Q: A tryptophan sits among leucines and isoleucines on the helical surface of this site. The target is a PIN domain nuclease from Leptospira stimsonii: MSRIILDSSVWIEYLGNSNSSIAAKVDELIDAENVYTNDLILSELVPFLKIRKQSKIISSLEAIERFSLKIDWNQIIEYQVSNLKNGINKVGIPDLIIAQNVVQNKAILFTLDKHFKLMSKNIKLKIY

The starting design is a minibinder of 77 residues: SEELSEEELKQVLRLIRILMRLGKIKSLKVALKILEDMYKEAKNPEIKKKIKKYIEEVKEKLKKYEEEDDDEEEEED

Structure prediction before any mutation:
Amino acid sequence: MSRIILDSSVWIEYLGNSNSSIAAKVDELIDAENVYTNDLILSELVPFLKIRKQSKIISSLEAIERFSLKIDWNQIIEYQVSNLKNGINKVGIPDLIIAQNVVQNKAILFTLDKHFKLMSKNIKLKIY
Amino acid sequence: SEELSEEELKQVLRLIRILMRLGKIKSLKVALKILEDMYKEAKNPEIKKKIKKYIEEVKEKLKKYEEEDDDEEEEED
């Protein structure tokens, strides 16, 4: 049984397009694995949910167990250096912090964002 | 006060499954409160029955945890 983190891209698709192939994949994952989040991912999602007044969804997301953000800034710099050396550009600091959190907690990231998939080739980031 | 759409109901119930799988007491208590609010707001009997099934499942998980705590805990004065 694995530790899975869904990033904002997957959450947005799941909550917005419940009949999509991605949503079906998330449903299967919820039945098979343990899902975690972190404060950065929640901070990306909750503002839009508050504007839409989706309080029960917000409360449910906020009850999911979070991996604490323990930021090692030297490693964030080295991640970006490694990305640039491998031709991976325009990766924002929030995505690097998410990647670090996933690696630190021996988790697997489920994402639709190509930047994470590209980074998994040169850092120890596992993609679901 | 307002009944959830069928889509919103599905989404909340799937999130409740995440909370139930992890089994943390705090998360289960939040799940129960959300489900009880949904039960009070629902008007469709089939939807109420579905929500009640989830309520019973969450209560059973909480009861199991409390029984384990009671086995370890002395009676307080």

How do they meet?

A: That tryptophan is the target's W11. The binder's first helix lies across the patch around it, and the second runs past the target's K56 and A63. Every structure and binding effect here is a computer prediction, not a measurement. Each variant is compared with the baseline, the best design so far.

Q: What does E to M at position 41 of the binder do?

A: E41, in the second helix, forms a salt bridge with the target's K56. The variant is predicted to bind more weakly. Methionine only grazes K56, and having no charge, it probably cannot replace the attraction that glutamate supplies.

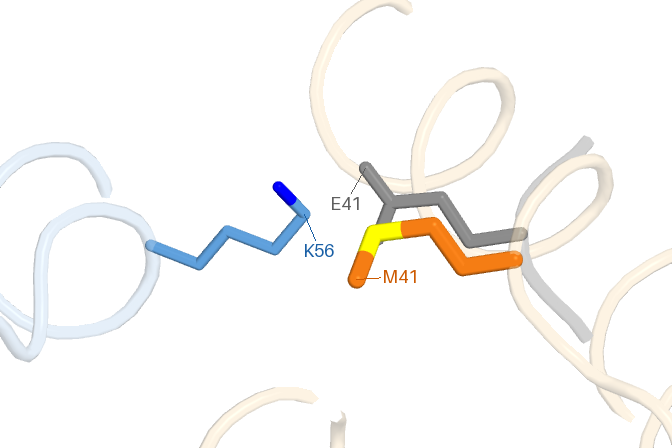
E to M at position 41 beside the target's K56, with the old side chain gray, the new one orange and target residues blue. Throughout, dashed lines are the polar contacts of just the one model drawn; the text follows the consensus of the predictions, so the two can differ.

Q: And R to L at position 21?

A: R21, in the first helix, rests against the target's M1, A32 and E33 and hydrogen bonds to the backbone of D31, A32 and E33. Predicted affinity falls sharply, and the variant has no reliable placement on the target. Leucine is shorter and its side chain donates no hydrogen bonds, so it likely leaves those backbone oxygens without a partner.

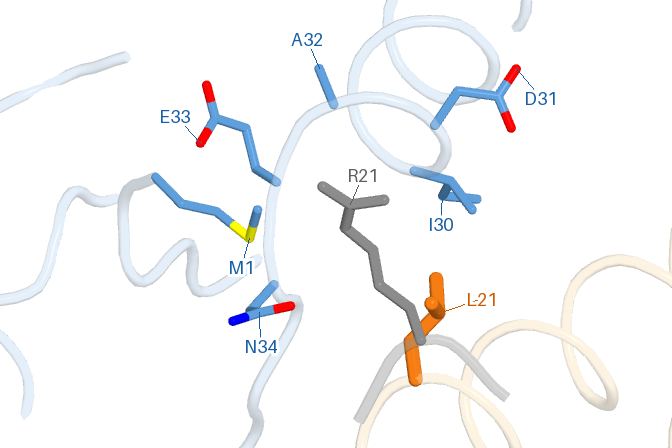
R to L at position 21, laid onto the earlier design's pose, with the target's M1 and I30 through N34.

Q: What about L to F at position 15?

A: The binder's L15, in the first helix, nestles among the target's W11, I57, S60 and L61. This variant ranks far lower, with no trustworthy bound structure. Phenylalanine is also hydrophobic, but its broad, rigid ring may be too large for a hollow that accommodates leucine.

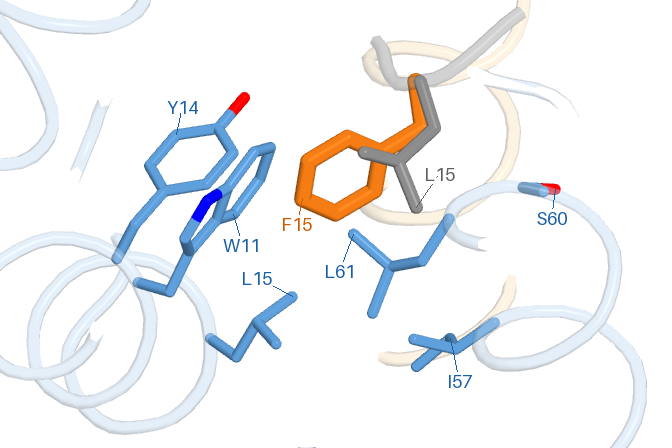
L to F at position 15, laid onto the earlier design's pose, with the target's W11, Y14, L15, I57, S60 and L61.

Q: How does S to E at position 27 fare?

A: S27, in the second helix, hydrogen bonds to the backbone of the target's A63. Predicted binding is much weaker, and how the variant would dock is uncertain. Glutamate likely brings too much length and charge to a close approach, and it cannot donate a hydrogen bond as serine does.

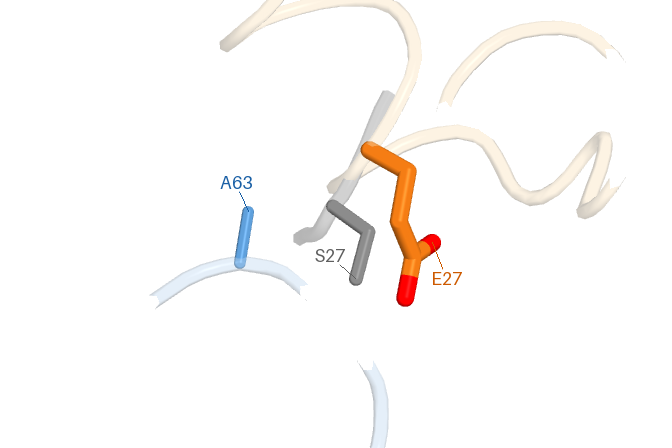
S to E at position 27 beside the target's A63.

Q: What comes of R to K at position 14?

A: R14, in the first helix, touches the target's Y14 and D27, hydrogen bonds to the backbone of D27, and forms salt bridges with D27 and D31. The variant ranks about level with the baseline. Lysine keeps only the packing and salt bridge with D27, which suggests that arginine's other contacts add little.

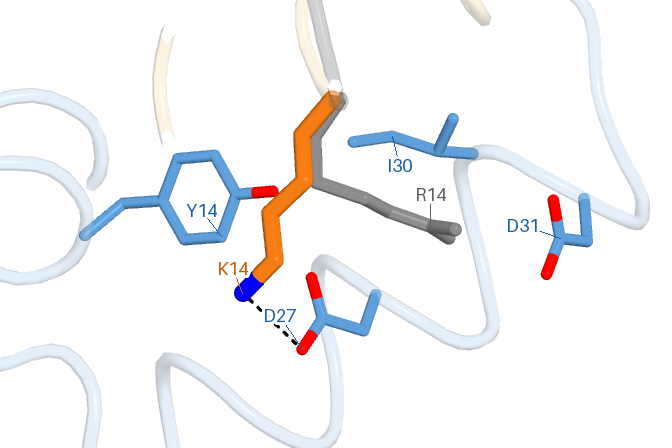
R to K at position 14 with the target's Y14, D27, I30 and D31.

Q: And L to F at position 4?

A: L4, in a loop ahead of the first helix, leans on the target's K56. Predicted affinity rises, so this variant becomes the baseline. F4 itself makes no lasting contact with the target. Elsewhere, the binder's K10 now touches the target's S18, R14 hydrogen bonds to the backbone of S18, and R17 forms a salt bridge with the target's D27. The effect may be indirect, through a shift in how the helix sits, but the contacts do not establish the cause.

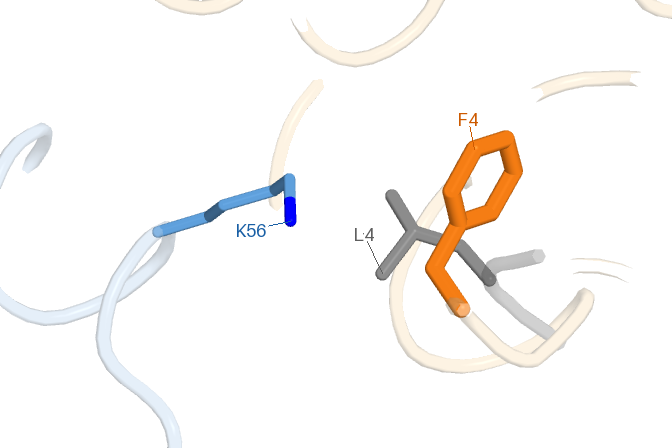
L to F at position 4 with the target's K56.

Q: With F4 in place, what does Q to E at position 11 do?

A: Q11, in the first helix, lies against the target's L15 and I57 and hydrogen bonds to the backbone of that L15. The variant is predicted to bind far more weakly and finds no convincing position. Glutamate has nearly the shape of glutamine, so the likely trouble is a negative charge, costly to strip of water, pressed against hydrophobic side chains.

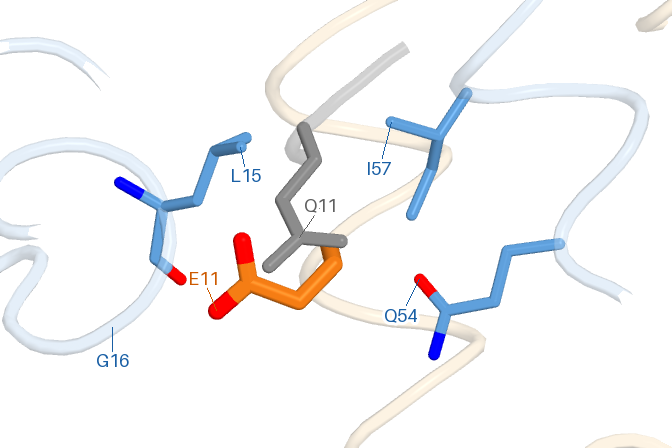
Q to E at position 11 with the target's L15, G16, Q54 and I57.

Q: What about E to K at position 41?

A: E41 still pairs with the target's K56 in the baseline. Predicted affinity falls steeply. The new lysine puts a positive charge next to K56, and although the binder's D37 picks up a salt bridge there, it does not appear to compensate. Methionine only removes the attraction, while lysine adds repulsion, which may explain the larger loss.

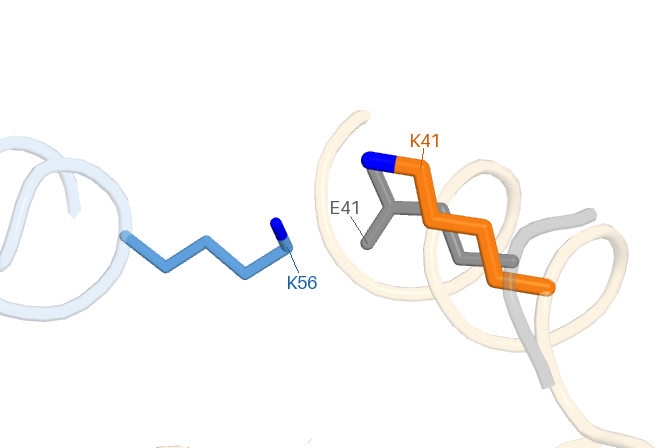
E to K at position 41 beside the target's K56.

Q: And R to M at position 21?

A: Here R21 touches the target's M1, D31, A32 and E33, with hydrogen bonds to the backbone of the last three. The variant ranks much lower, and its bound arrangement is unresolved. Methionine is long and flexible but, like leucine, has neither a positive charge nor a side-chain donor, so reach alone seems insufficient.

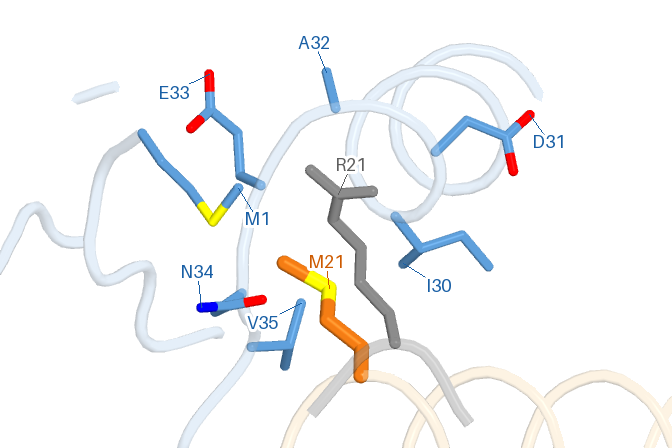
R to M at position 21, laid onto the earlier design's pose, with the target's M1 and I30 through V35.

Q: What happens with S to G at position 27?

A: S27 has its hydrogen bond to the backbone of the target's A63. Predicted binding is far weaker, with no dependable model of the complex. Glycine cannot crowd anything, but it removes the hydroxyl and may loosen the helix. Taken with the glutamate result, this suggests a need for a small side chain that can donate a hydrogen bond.

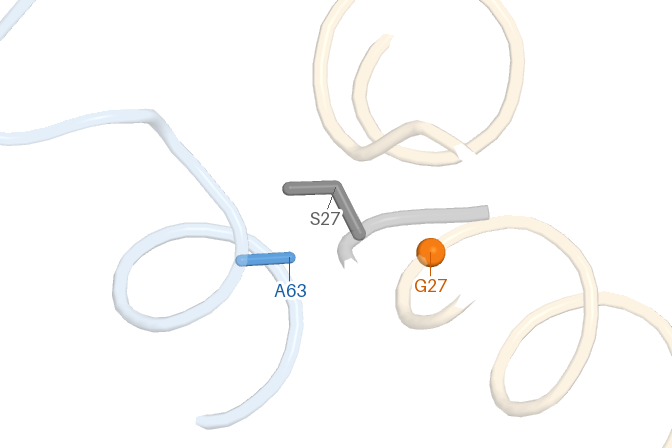
S to G at position 27 beside the target's A63.

Q: How about Q to I at position 11?

A: Q11 contacts the target's L15 and I57 and bonds to the backbone of that leucine. The variant is predicted to bind more tightly and is carried forward. Isoleucine gives up the hydrogen bond but touches both residues, and a hydrocarbon side chain probably suits them better than an amide or a charge does.

Nearby, the binder's R14 gains a salt bridge with the target's D31, and R21 comes against N34. The binder's K10 and R14 lose their contacts with the target's S18, and R14 also leaves Y14.

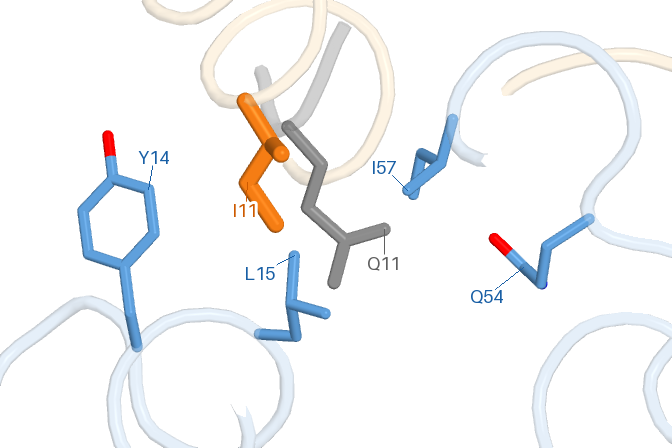
Q to I at position 11 with the target's Y14, L15, Q54 and I57.

Q: On the baseline with F4 and I11, what does L to Q at position 22 do?

A: L22, in the first helix, sits against the target's N34, Y36 and E65, all in loops. Predicted binding is stronger, making this the new baseline. Glutamine still touches E65 and hydrogen bonds to the backbone of V35 and E65, while the binder's S27 now also rests against the target's A63. Loops often leave backbone groups exposed, and an amide can likely satisfy them where leucine only covers them.

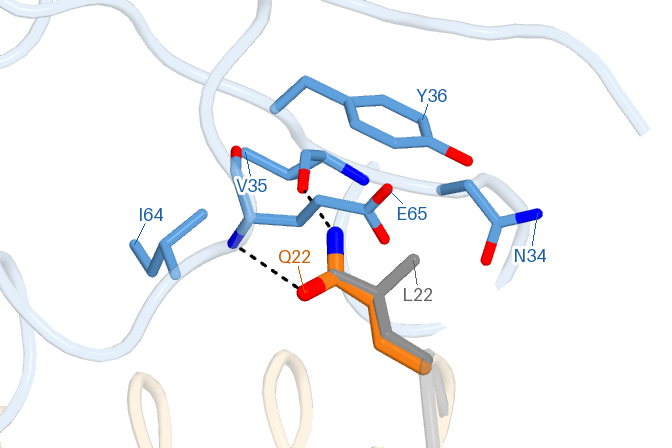
L to Q at position 22 with the target's N34, V35, Y36, I64 and E65.

Q: And R to Q at position 14?

A: R14 now lies along the target's D27 and I30, forming salt bridges with D27 and D31. Predicted affinity is essentially unchanged, and the baseline keeps arginine. Glutamine touches D27 and hydrogen bonds to it. Since both lysine and neutral glutamine are tolerated, a polar contact with D27 seems to be enough.

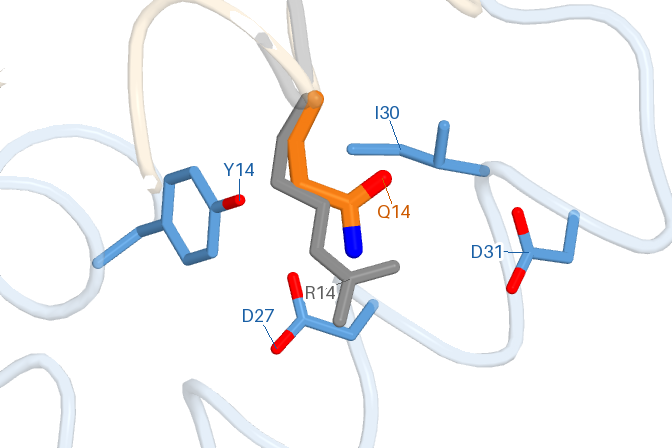
R to Q at position 14 with the target's Y14, D27, I30 and D31.

Q: What does D to G at position 69 change?

A: D69, in the third helix, has no persistent contact with the target. The variant ranks about the same and is not carried forward. Glycine makes no steady contact either, as fits a position away from the interface. The binder's E8 newly touches the target's I57, with no evident benefit.

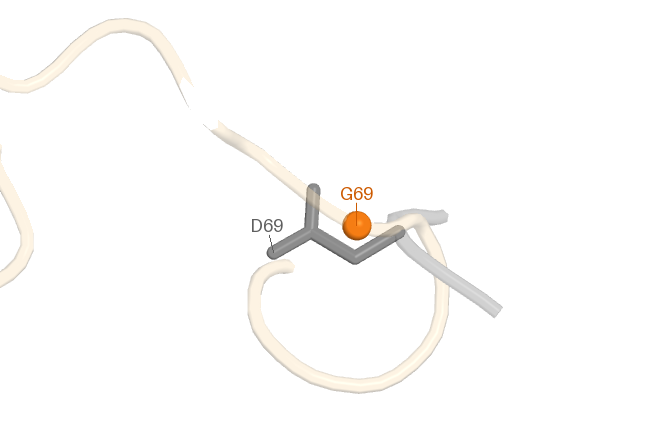
D to G at position 69, with no target residue close enough to be drawn.

Q: What about R to K at position 21?

A: In this baseline, R21 touches the target's M1 and N34 and hydrogen bonds to the backbone of D31 and E33. Predicted binding holds about steady, so arginine stays. Lysine touches M1 and bonds to the backbone of I30, D31 and E33. Unlike leucine and methionine, it ends in a positive hydrogen bond donor, which is probably what this cluster of backbone oxygens requires.

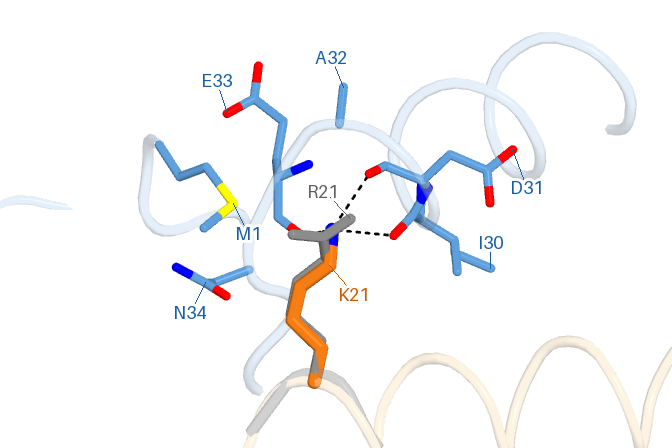
R to K at position 21 with the target's M1 and I30 through N34.

Q: And I to K at position 18?

A: I18, in the first helix, fits against the target's I30, V35 and I64. The variant ranks far lower and cannot be placed with confidence. Lysine would presumably bury a charge among these hydrophobic side chains while losing isoleucine's branched fit.

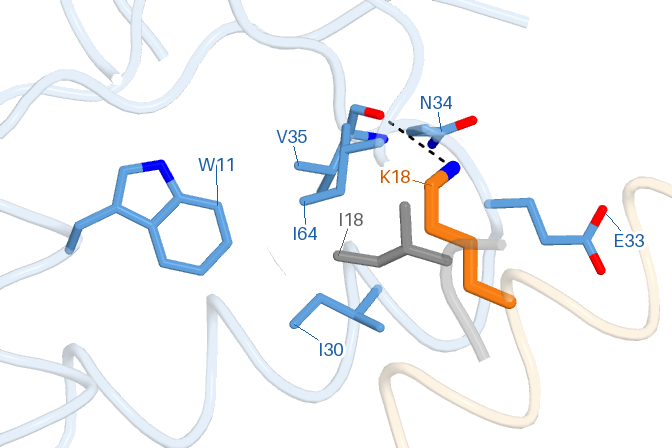
I to K at position 18 with the target's W11, I30, E33, N34, V35 and I64.

Q: Which design is best overall?

A: The one combining L to F at position 4, Q to I at position 11 and L to Q at position 22. It ranks far higher than the start, and its interface is predicted with confidence. Its sequence is: SEEFSEEELKIVLRLIRILMRQGKIKSLKVALKILEDMYKEAKNPEIKKKIKKYIEEVKEKLKKYEEEDDDEEEEED

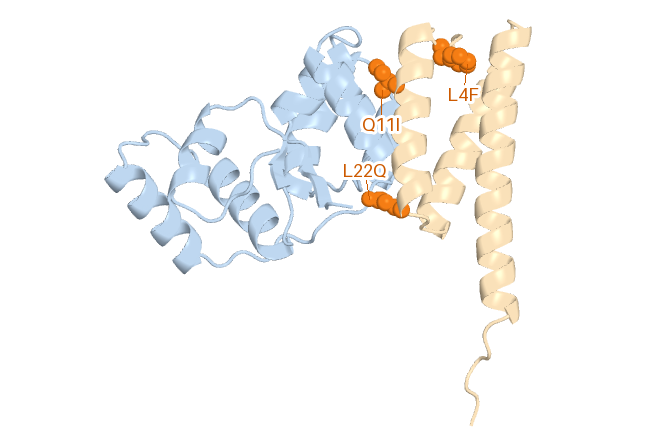
The whole final complex, with the target pale blue, the binder pale orange and the side chains that differ from the start as orange spheres.

Q: What does this target want from a binder?

A: The predictions favor a hydrophobic stripe along the binder's first helix: isoleucine at 11 against the target's L15 and I57, leucine at 15 beside W11, and isoleucine at 18 against I30, V35 and I64. They disfavor charge at 11 or 18 and a bulky phenylalanine at 15.

Around that stripe, they favor side chains that hydrogen bond to the target's backbone: arginine or lysine at 21, glutamine at 22 and serine at 27. Glutamate at 41 is preferred opposite the target's K56. Position 14 accepts arginine, lysine or glutamine, and phenylalanine at 4 helps for unclear reasons. The substitutions to avoid at these polar contacts, by the same predictions, are hydrophobic residues at 21, glutamate or glycine at 27, and loss of the negative charge at 41, above all its reversal.